# Successive replacements in a nanobody against a FeoA domain protein

The target is a ferrous iron transporter FeoA domain-containing protein from Chloroflexota.

Target sequence: MTPPESGKIPASLRRAIETAPQQPLDAIVRVRSADDETQSRLEAAGLTVRYRLNLVPQFVVTGPGQALLSLADAEWLVGVEVDRSVHTWQ

Starting nanobody, numbered sequentially like the target: QVQLQESGGGLVQPGGSLTLSCAASGYTSGIKAMGWFRQAPGKENEGVAAISTSDGYTTYADSVKGRFTISRDNAKDTVYLRMNSLKPEDTAIYYCASQTVDAETGVSILYWGQGTQVTVSS

The two are predicted to dock like this:
Amino acid sequence: MTPPESGKIPASLRRAIETAPQQPLDAIVRVRSADDETQSRLEAAGLTVRYRLNLVPQFVVTGPGQALLSLADAEWLVGVEVDRSVHTWQ
Amino acid sequence: QVQLQESGGGLVQPGGSLTLSCAASGYTSGIKAMGWFRQAPGKENEGVAAISTSDGYTTYADSVKGRFTISRDNAKDTVYLRMNSLKPEDTAIYYCASQTVDAETGVSILYWGQGTQVTVSS
């Protein structure tokens, strides 16, 4: 059973994660504020923060896709997009 | 190292338009974001607009929303700031900035251009 798409995580990404929830992926996480508290919340969900951007409020993370889904309703989350690397999951 | 070259500044009357350009050269593959800051005489440096090079996400200062648009030409490592409905308050030196990140270490460095003057005469 899949909850309705929130818009923060695209439906295609959600479906890919549900197929292989523990498979690591690289993602761009758009946030309201790229601060230390938000970084701690990402890490607590099981994601590794590869880097934080200051000019735009984003983190780039790696980790299991189910960790991203666990954050889908967080108010500090604006959106998630797969960091495009060549042929990593197809 | 990244070098940034701004252009497009000048004198314009209130209500007018200008487009600034910033071309990046050097080690551009590590650039993850580019943006514009401005500094008016006697004022602190203010972020104006920025764009992510990865996903194209844009942010704007509240004072310029609806009037300014940042865009990027991915093929040329160039960002643009289209400024419409210019006001005397927009008078400033505009600086391009880029954030380069070393993907293996996560270390980031901000690079700055030399600045280009925008003057909105009353």
């Amino acid at each position: 059973m899949t909850p309705p798409e929130s818009g923060k995580i695209p439906a295609s990404l959600r479906r890919a994660i549900e197929t292989a929830p523990q498979q690591p992926l690289d993602a761009i996480v758009r946030v309201r504020s790229a601060d230390d508290e938000t970084q701690s919340r990402l890490e607590a969900a099981g994601l590794t923060v590869r880097y934080r951007l200051n000019l735009v409020p984003q983190f780039v993370v790696t980790g299991p896709g189910q960790a991203l889904l666990s954050l889908a309703d967080a108010e500090w989350l604006v959106g998630v997009e797969v960091d495009r690397s060549v042929h990593t999951w197809q | 190292q990244v070098q940034l070259q701004e252009s497009g500044g000048g004198l314009v009357q209130p209500g007018g338009s200008l487009t600034l350009s910033c071309a990046a050269s050097g080690y551009t593959s590590g650039i993850k974001a580019m943006g514009w800051f401005r500094q008016a005489p006697g004022k602190e440096n203010e972020g104006v607009a920025a764009i992510s090079t990865s996903d194209g996400y844009t942010t704007y200062a509240d004072s310029v929303k609806g009037r300014f648009t940042i865009s990027r030409d991915n093929a040329k490592d160039t960002v643009y700031l289209r400024m419409n409905s210019l006001k005397p308050e927009d008078t400033a030196i505009y600086y391009c900035a880029s954030q380069t990140v070393d993907a293996e270490t996560g270390v980031s460095i901000l690079y700055w251009g030399q600045g280009t003057q925008v003057t909105v005469s009353s």

All structures and binding outcomes here were computed, and none has been measured.

## 1. L110Q

In the starting design, our initial reference, L110 of CDR3 rested against the target's loop residue L55. The L110Q mutant was predicted to bind about equally well, and the reference was unchanged. Glutamine only grazed target N54 and L55, so this particular hydrophobic contact seemed dispensable.

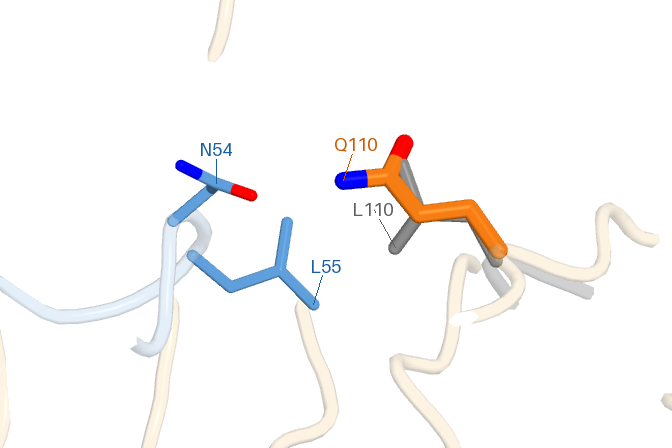
L110Q beside target N54 and L55, with the old side chain gray, the new one orange and target residues blue. Throughout, dashed lines are the polar contacts of just the one model drawn; a bond that most other predictions lack is treated as absent in the text.

## 2. D55N

D55 in CDR2 lay against target I28, formed a salt bridge with R30 and hydrogen-bonded to Q58, but sat near the acidic E81. With D55N in place, the target was engaged better in the prediction, and this became the reference. Asparagine gave up the R30 and Q58 bonds, stayed on I28, and packed against and hydrogen-bonded to E81. Turning a repulsion into a hydrogen bond apparently outweighed the lost salt bridge.

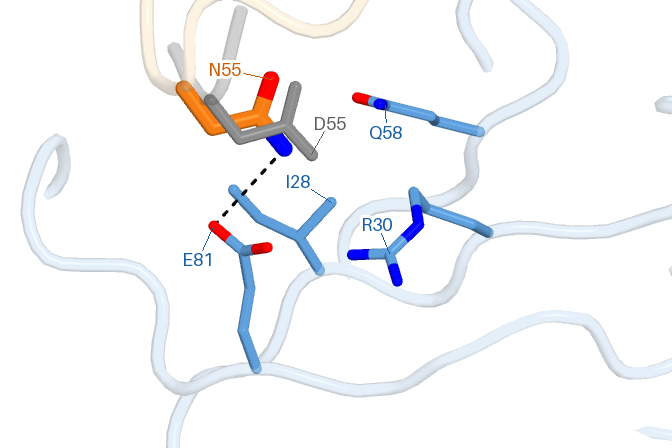
D55N among target I28, R30, Q58 and E81.

## 3. Y57E and S98R

Y57 in CDR2 leaned on target R30, and S98 in CDR3 brushed target L55. The mutant's computed binding was far weaker than the reference's. No reliable pose emerged, so neither replacement could be singled out, though arginine may have been too bulky so near the target loop.

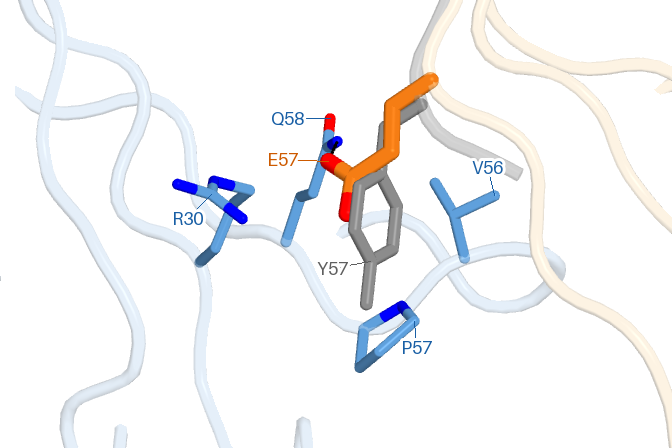
Y57E with target R30, V56, P57 and Q58.

## 4. K32M and N55R

K32 in CDR1 lay across target Y51 and L53, while the binder's N55 touched I28 and hydrogen-bonded to E81. With both replacements made, the nanobody was expected to grip far more loosely. Arginine might in principle have paired with E81, but the complex could not be modelled with confidence, and the cause remained open.

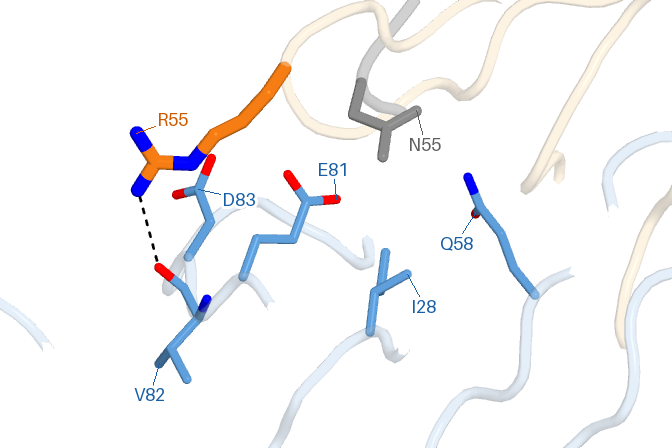
N55R with target I28, Q58, E81, V82 and D83.

## 5. I51L and S52M

Both CDR2 residues lightly touched target V56, and S52 also skimmed Q58. Set against the reference, the mutant was a weaker predicted binder. Leucine remained peripheral, methionine reached target I28 and L53, and the binder's A97 met target L55. These added contacts did not explain the decline, although a long side chain may have been awkward at position 52.

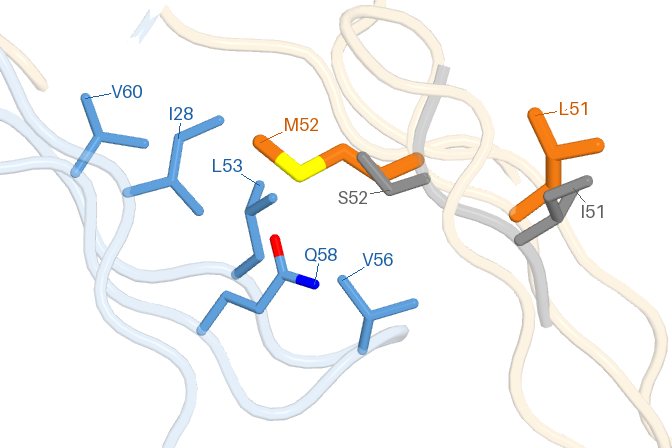
S52M and I51L near target I28, L53, V56 and Q58.

## 6. K32I and G106Y

K32 rested on target Y51 and L53, and G106 in CDR3 just reached R50 and Y51. The replacements rendered the nanobody less potent in the model. Isoleucine kept the lysine's partners, and tyrosine packed against R50 and Y51 and hydrogen-bonded to R50. However, the binder's Q99 lost its packing and backbone hydrogen bond with target L55, which may have cost more than the tyrosine gained.

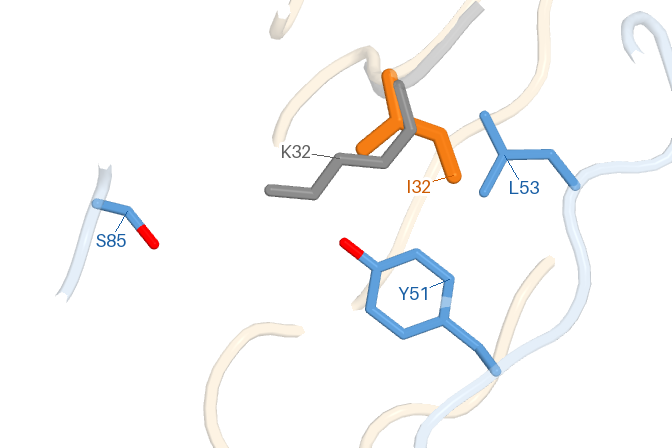
K32I beside target Y51, L53 and S85.

## 7. K32A and I51G

These replacements shortened K32, which covered target Y51 and L53, and I51, which grazed V56. The mutant was predicted to bind worse. Alanine left Y51 and scarcely reached L53, while the binder's G51 and R72 came into contact with target W89. Lost packing at position 32 or a more flexible CDR2 could each have contributed.

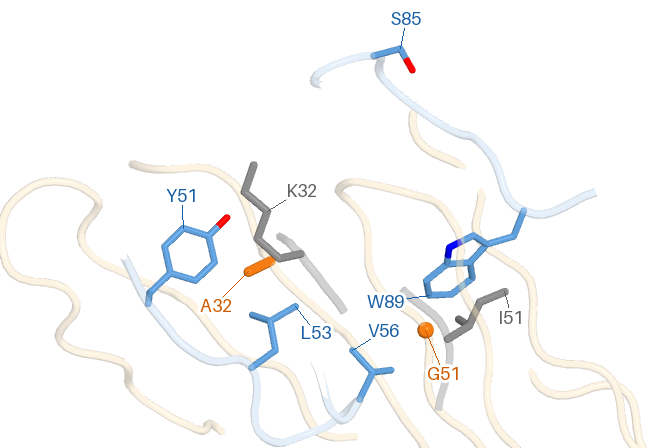
K32A and I51G with target Y51, L53, V56 and W89.

## 8. G35L and Y57A

G35 in CDR1 was in marginal contact with target L55, and Y57 lay against R30. With G35L and Y57A in place, modelled engagement was far poorer, and no dependable pose was found. Leucine may have crowded target L55 while alanine uncovered R30, but the effects could not be separated.

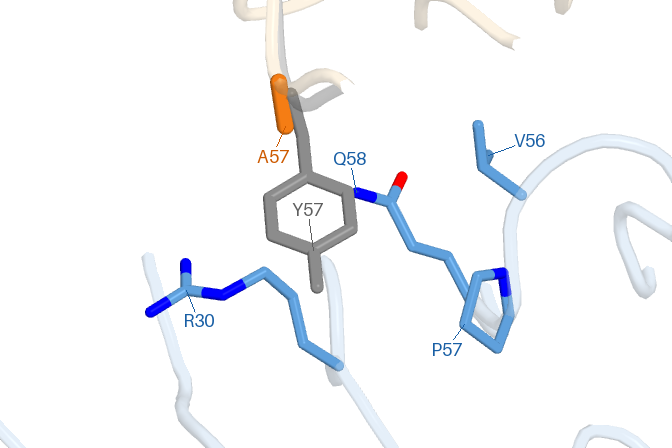
Y57A laid onto the earlier design's pose, with target R30, V56, P57 and Q58.

## 9. S52T and L110Q

S52 skimmed target V56 and Q58, and L110 touched L55. This mutant's predicted binding was weaker than the reference's. Threonine packed against V56, glutamine again hardly met the target loop, and the binder's Q99 lost a hydrogen bond to target N54. Since L110Q alone had been neutral, suspicion fell on the branched threonine, though that earlier test preceded D55N.

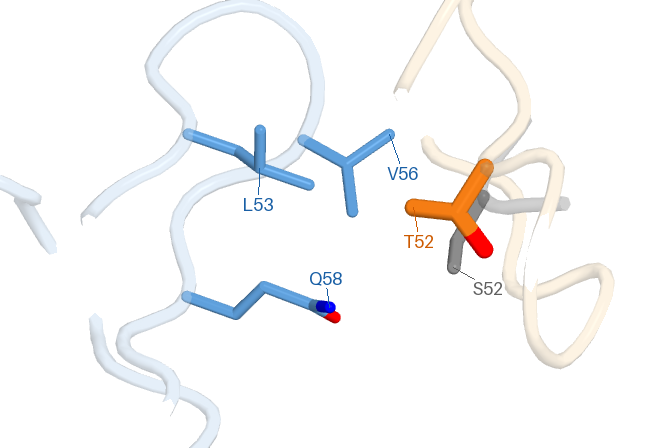
S52T near target L53, V56 and Q58.

## 10. Q99E and A103E

In CDR3, Q99 packed against target L53 and L55 and hydrogen-bonded to N54 and to the backbone of R52, N54 and L55. A103 only brushed target R50. Once both were glutamate, the nanobody was expected to grip more tightly, and the mutant became the reference.

E99 kept those contacts except the R52 bond and added packing on N54, while E103 formed a salt bridge with R50 and lay against Y51. The binder's N55 and S108 also gained hydrogen bonds to target Q58 and N54, respectively. Charge pairing with R50 was a plausible contributor, but neither replacement was tested alone.

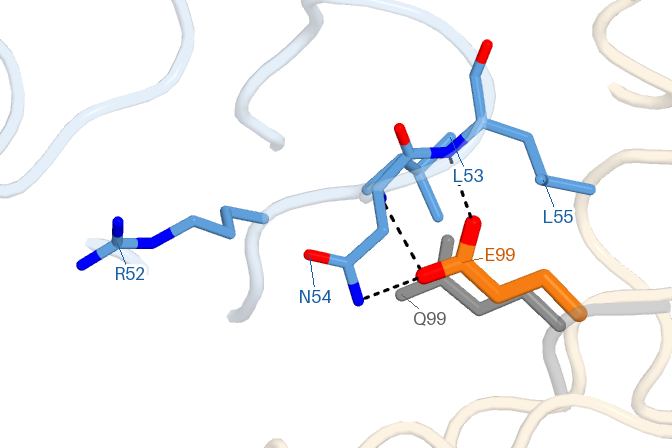
Q99E against target R52, L53, N54 and L55.

## 11. K32I and V101I

K32 and the CDR3 residue V101 both rested on target Y51, with K32 also covering L53. Against the new reference, the mutant was a far weaker predicted binder. I101 stayed on Y51, but I32 kept only L53. E103 lost target R50 and Y51, N55 lost its bond to Q58, and the binder's M34, T53 and D77 met target W89. This suggested that the fit had shifted at the expense of useful polar contacts.

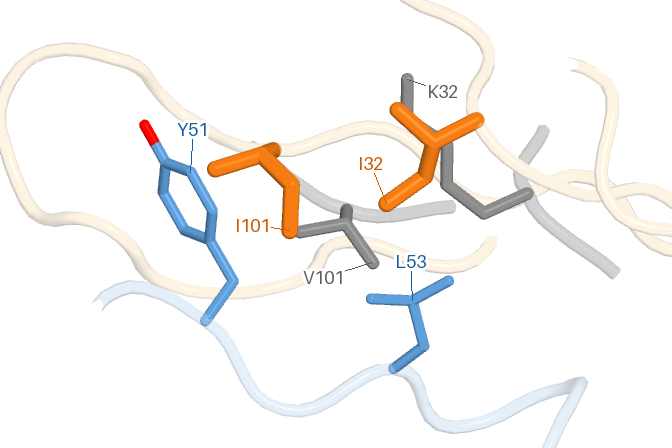
K32I and V101I beside target Y51 and L53.

## 12. K32I and V101W

The same binder residues, K32 on target Y51 and L53 and V101 on Y51, became isoleucine and tryptophan. This rendered the nanobody far less potent by prediction. There was no trustworthy pose to inspect, but the result was consistent with limited room around Y51.

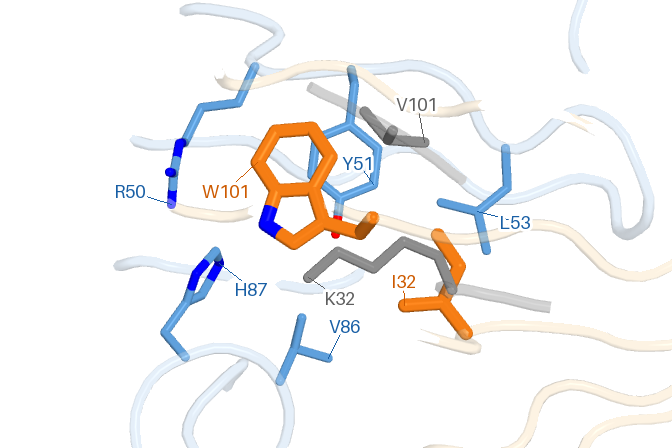
K32I and V101W with target R50, Y51, L53, V86 and H87.

## 13. S108H

S108 in CDR3 hydrogen-bonded to target N54. The S108H mutant was computed to bind worse. Histidine lost that bond and merely brushed target R52, L53 and N54. With nothing else replaced, the likely explanation was that the small hydroxyl met N54 at a distance and angle the ring could not match.

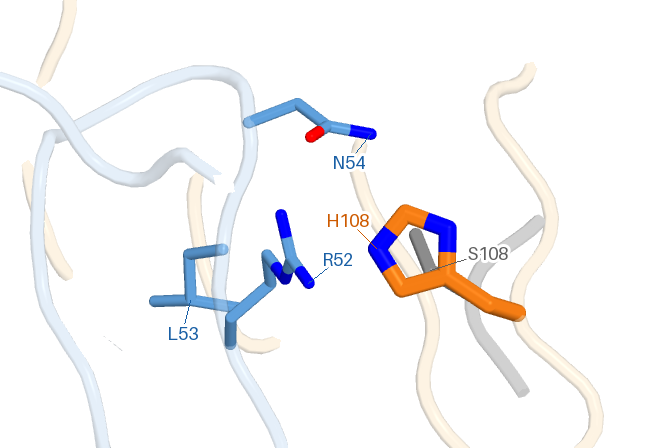
S108H next to target R52, L53 and N54.

## 14. V101W

Here V101, which sat against target Y51, was replaced alone. With tryptophan in place, predicted engagement was far worse. The indole still touched Y51, but the binder's E103 lost both its R50 salt bridge and its Y51 packing, as it had in the mutant carrying V101I. Extra bulk here probably displaced the neighboring glutamate, and it was damaging without any help from K32I.

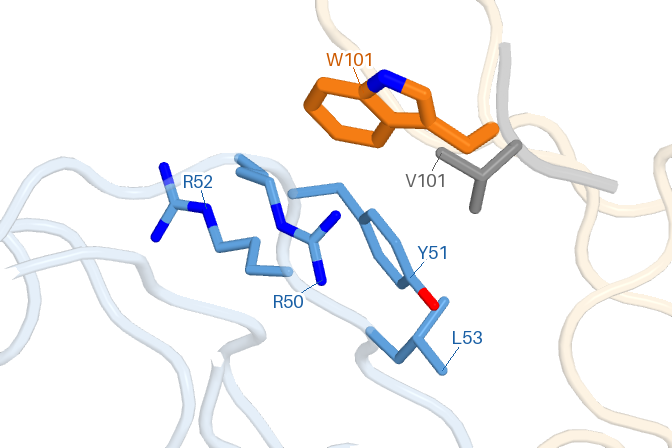
V101W with target R50, Y51, R52 and L53.

## 15. A50P and Y57M

In CDR2, A50 packed against target L55 and Y57 against R30. The mutant's modelled binding was weaker than the reference's. Methionine preserved the R30 contact, but proline only grazed target L55 and V56, and the binder's T59 came off V56. Proline may have distorted the strand facing this loop, although methionine could not be cleared.

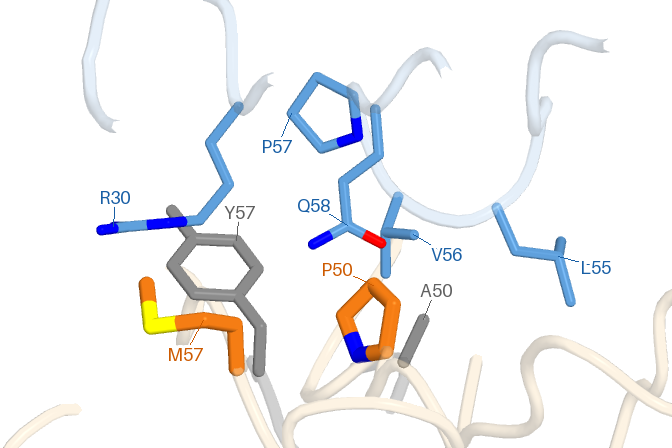
Y57M and A50P near target R30, L55, V56 and P57.

## 16. S54L and Y57R

S54 in CDR2 scarcely reached target I28, and Y57 lay along R30. With these replacements, the nanobody was expected to hold the target more tightly, and the mutant became the reference.

Leucine packed against I28. Arginine stayed on R30, despite their like charges, and formed a salt bridge with target E81, while the binder's S52 gained a hydrogen bond to Q58. The hydrophobic contact and the new charge pair together probably outweighed the repulsion, though their shares were unknown.

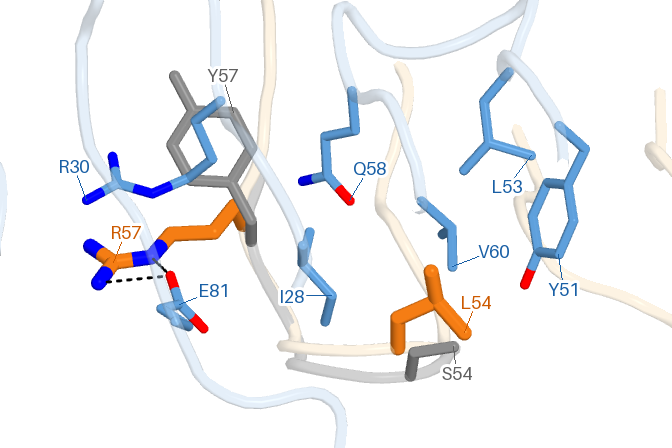
Y57R and S54L with target I28, R30, Q58 and E81.

## 17. A33M and S52I

A33 in CDR1 sat against target L55, and S52 now packed on V56 and hydrogen-bonded to Q58. Set against the reference, the mutant was a far weaker predicted binder, with no convincing pose. Isoleucine could not supply serine's hydrogen bond, and both larger side chains may have crowded the target loop.

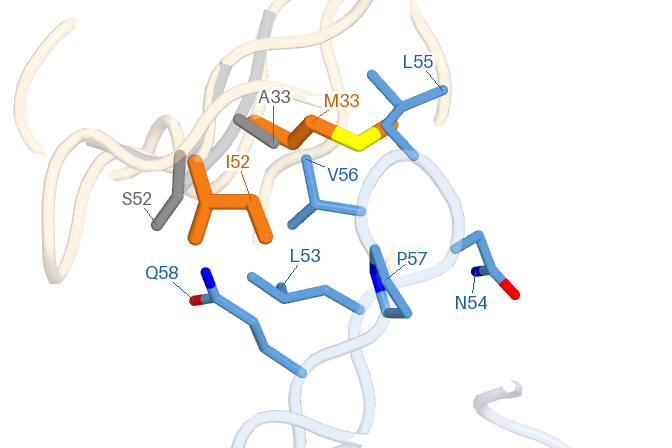
S52I and A33M laid onto the earlier design's pose, with target L53, L55, V56 and Q58.

## 18. K32S and L54F

K32 covered target Y51 and L53, and the binder's L54 touched I28. The replacements rendered the nanobody far less potent in the calculation. Serine only brushed target L53 and W89, whereas phenylalanine contacted I28, Y51, L53, V60 and V86. The ring may have intruded where the lysine had lain, and its wider contacts did not rescue the pair.

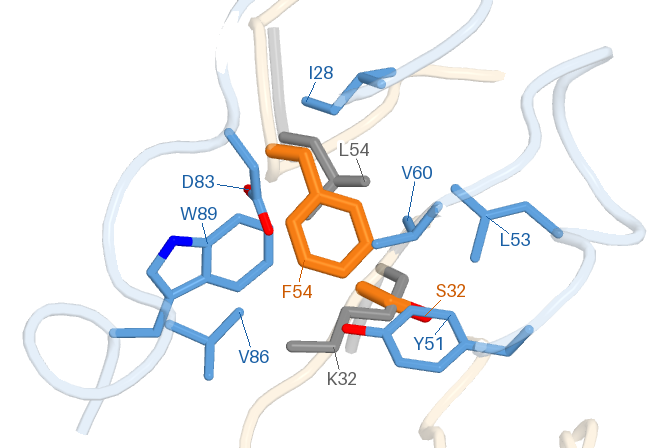
L54F and K32S among target I28, Y51, L53, V60 and V86.

## 19. R57G and E103R

The binder's R57 paired with target E81 and lay on R30, while E103 paired with R50 and lay on Y51. The mutant was predicted to bind worse. Glycine barely reached target V56 and Q58, and R103 left R50 to graze S85 and V86. Losing both salt bridges and the accompanying packing was the likely cause.

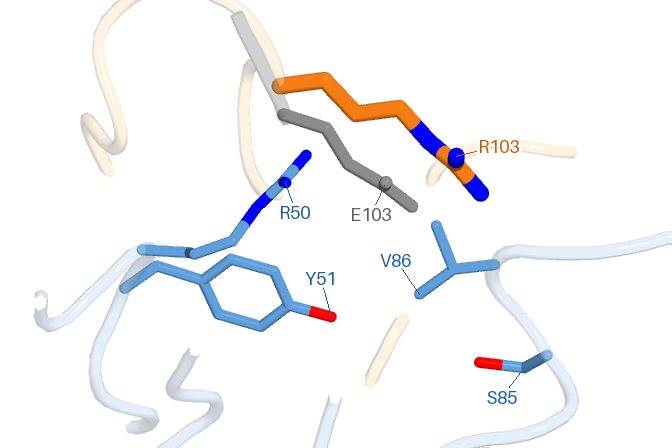
E103R with target R50, Y51, S85 and V86.

## The final design and what the target wants

The best design was mutant 16, which carried S54L, D55N, Y57R, Q99E and A103E. It was predicted to bind far better than the starting nanobody, with a confidently modelled interface.

Final sequence: QVQLQESGGGLVQPGGSLTLSCAASGYTSGIKAMGWFRQAPGKENEGVAAISTLNGRTTYADSVKGRFTISRDNAKDTVYLRMNSLKPEDTAIYYCASETVDEETGVSILYWGQGTQVTVSS

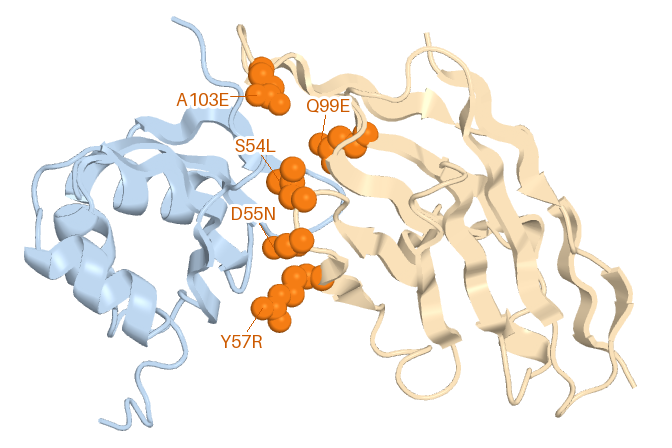
The whole final complex, with the target pale blue, the binder pale orange and side chains that differ from the start as orange spheres.

The predictions favored a close fit around the target's N54–P57 loop. Target L55 sat among the binder's A33, F37, A50, E99 and L110, of which L110 tolerated glutamine in the starting design. Glutamate at 99 and serine at 108 supplied hydrogen bonds to this loop, T59 packed on it, and a small serine at 52 fitted beside V56 and bonded to Q58.

On the strand bearing target R50, Y51 and L53, the models favored a long lysine at 32, a compact valine at 101 and glutamate at 103 to pair with R50. Every mutant that replaced K32 fared worse, although each carried a second replacement. Around target I28 and E81, the favored residues were a hydrophobic leucine at 54, a neutral asparagine at 55 and arginine at 57 to reach E81.

The predictions argued against an acid at 55, bulk at 101 and histidine at 108, and, less directly, against enlarging 33, 35 or 52. New packing was generally a poor trade when it came at the cost of the hydrogen bonds to the target loop or the salt bridge to R50.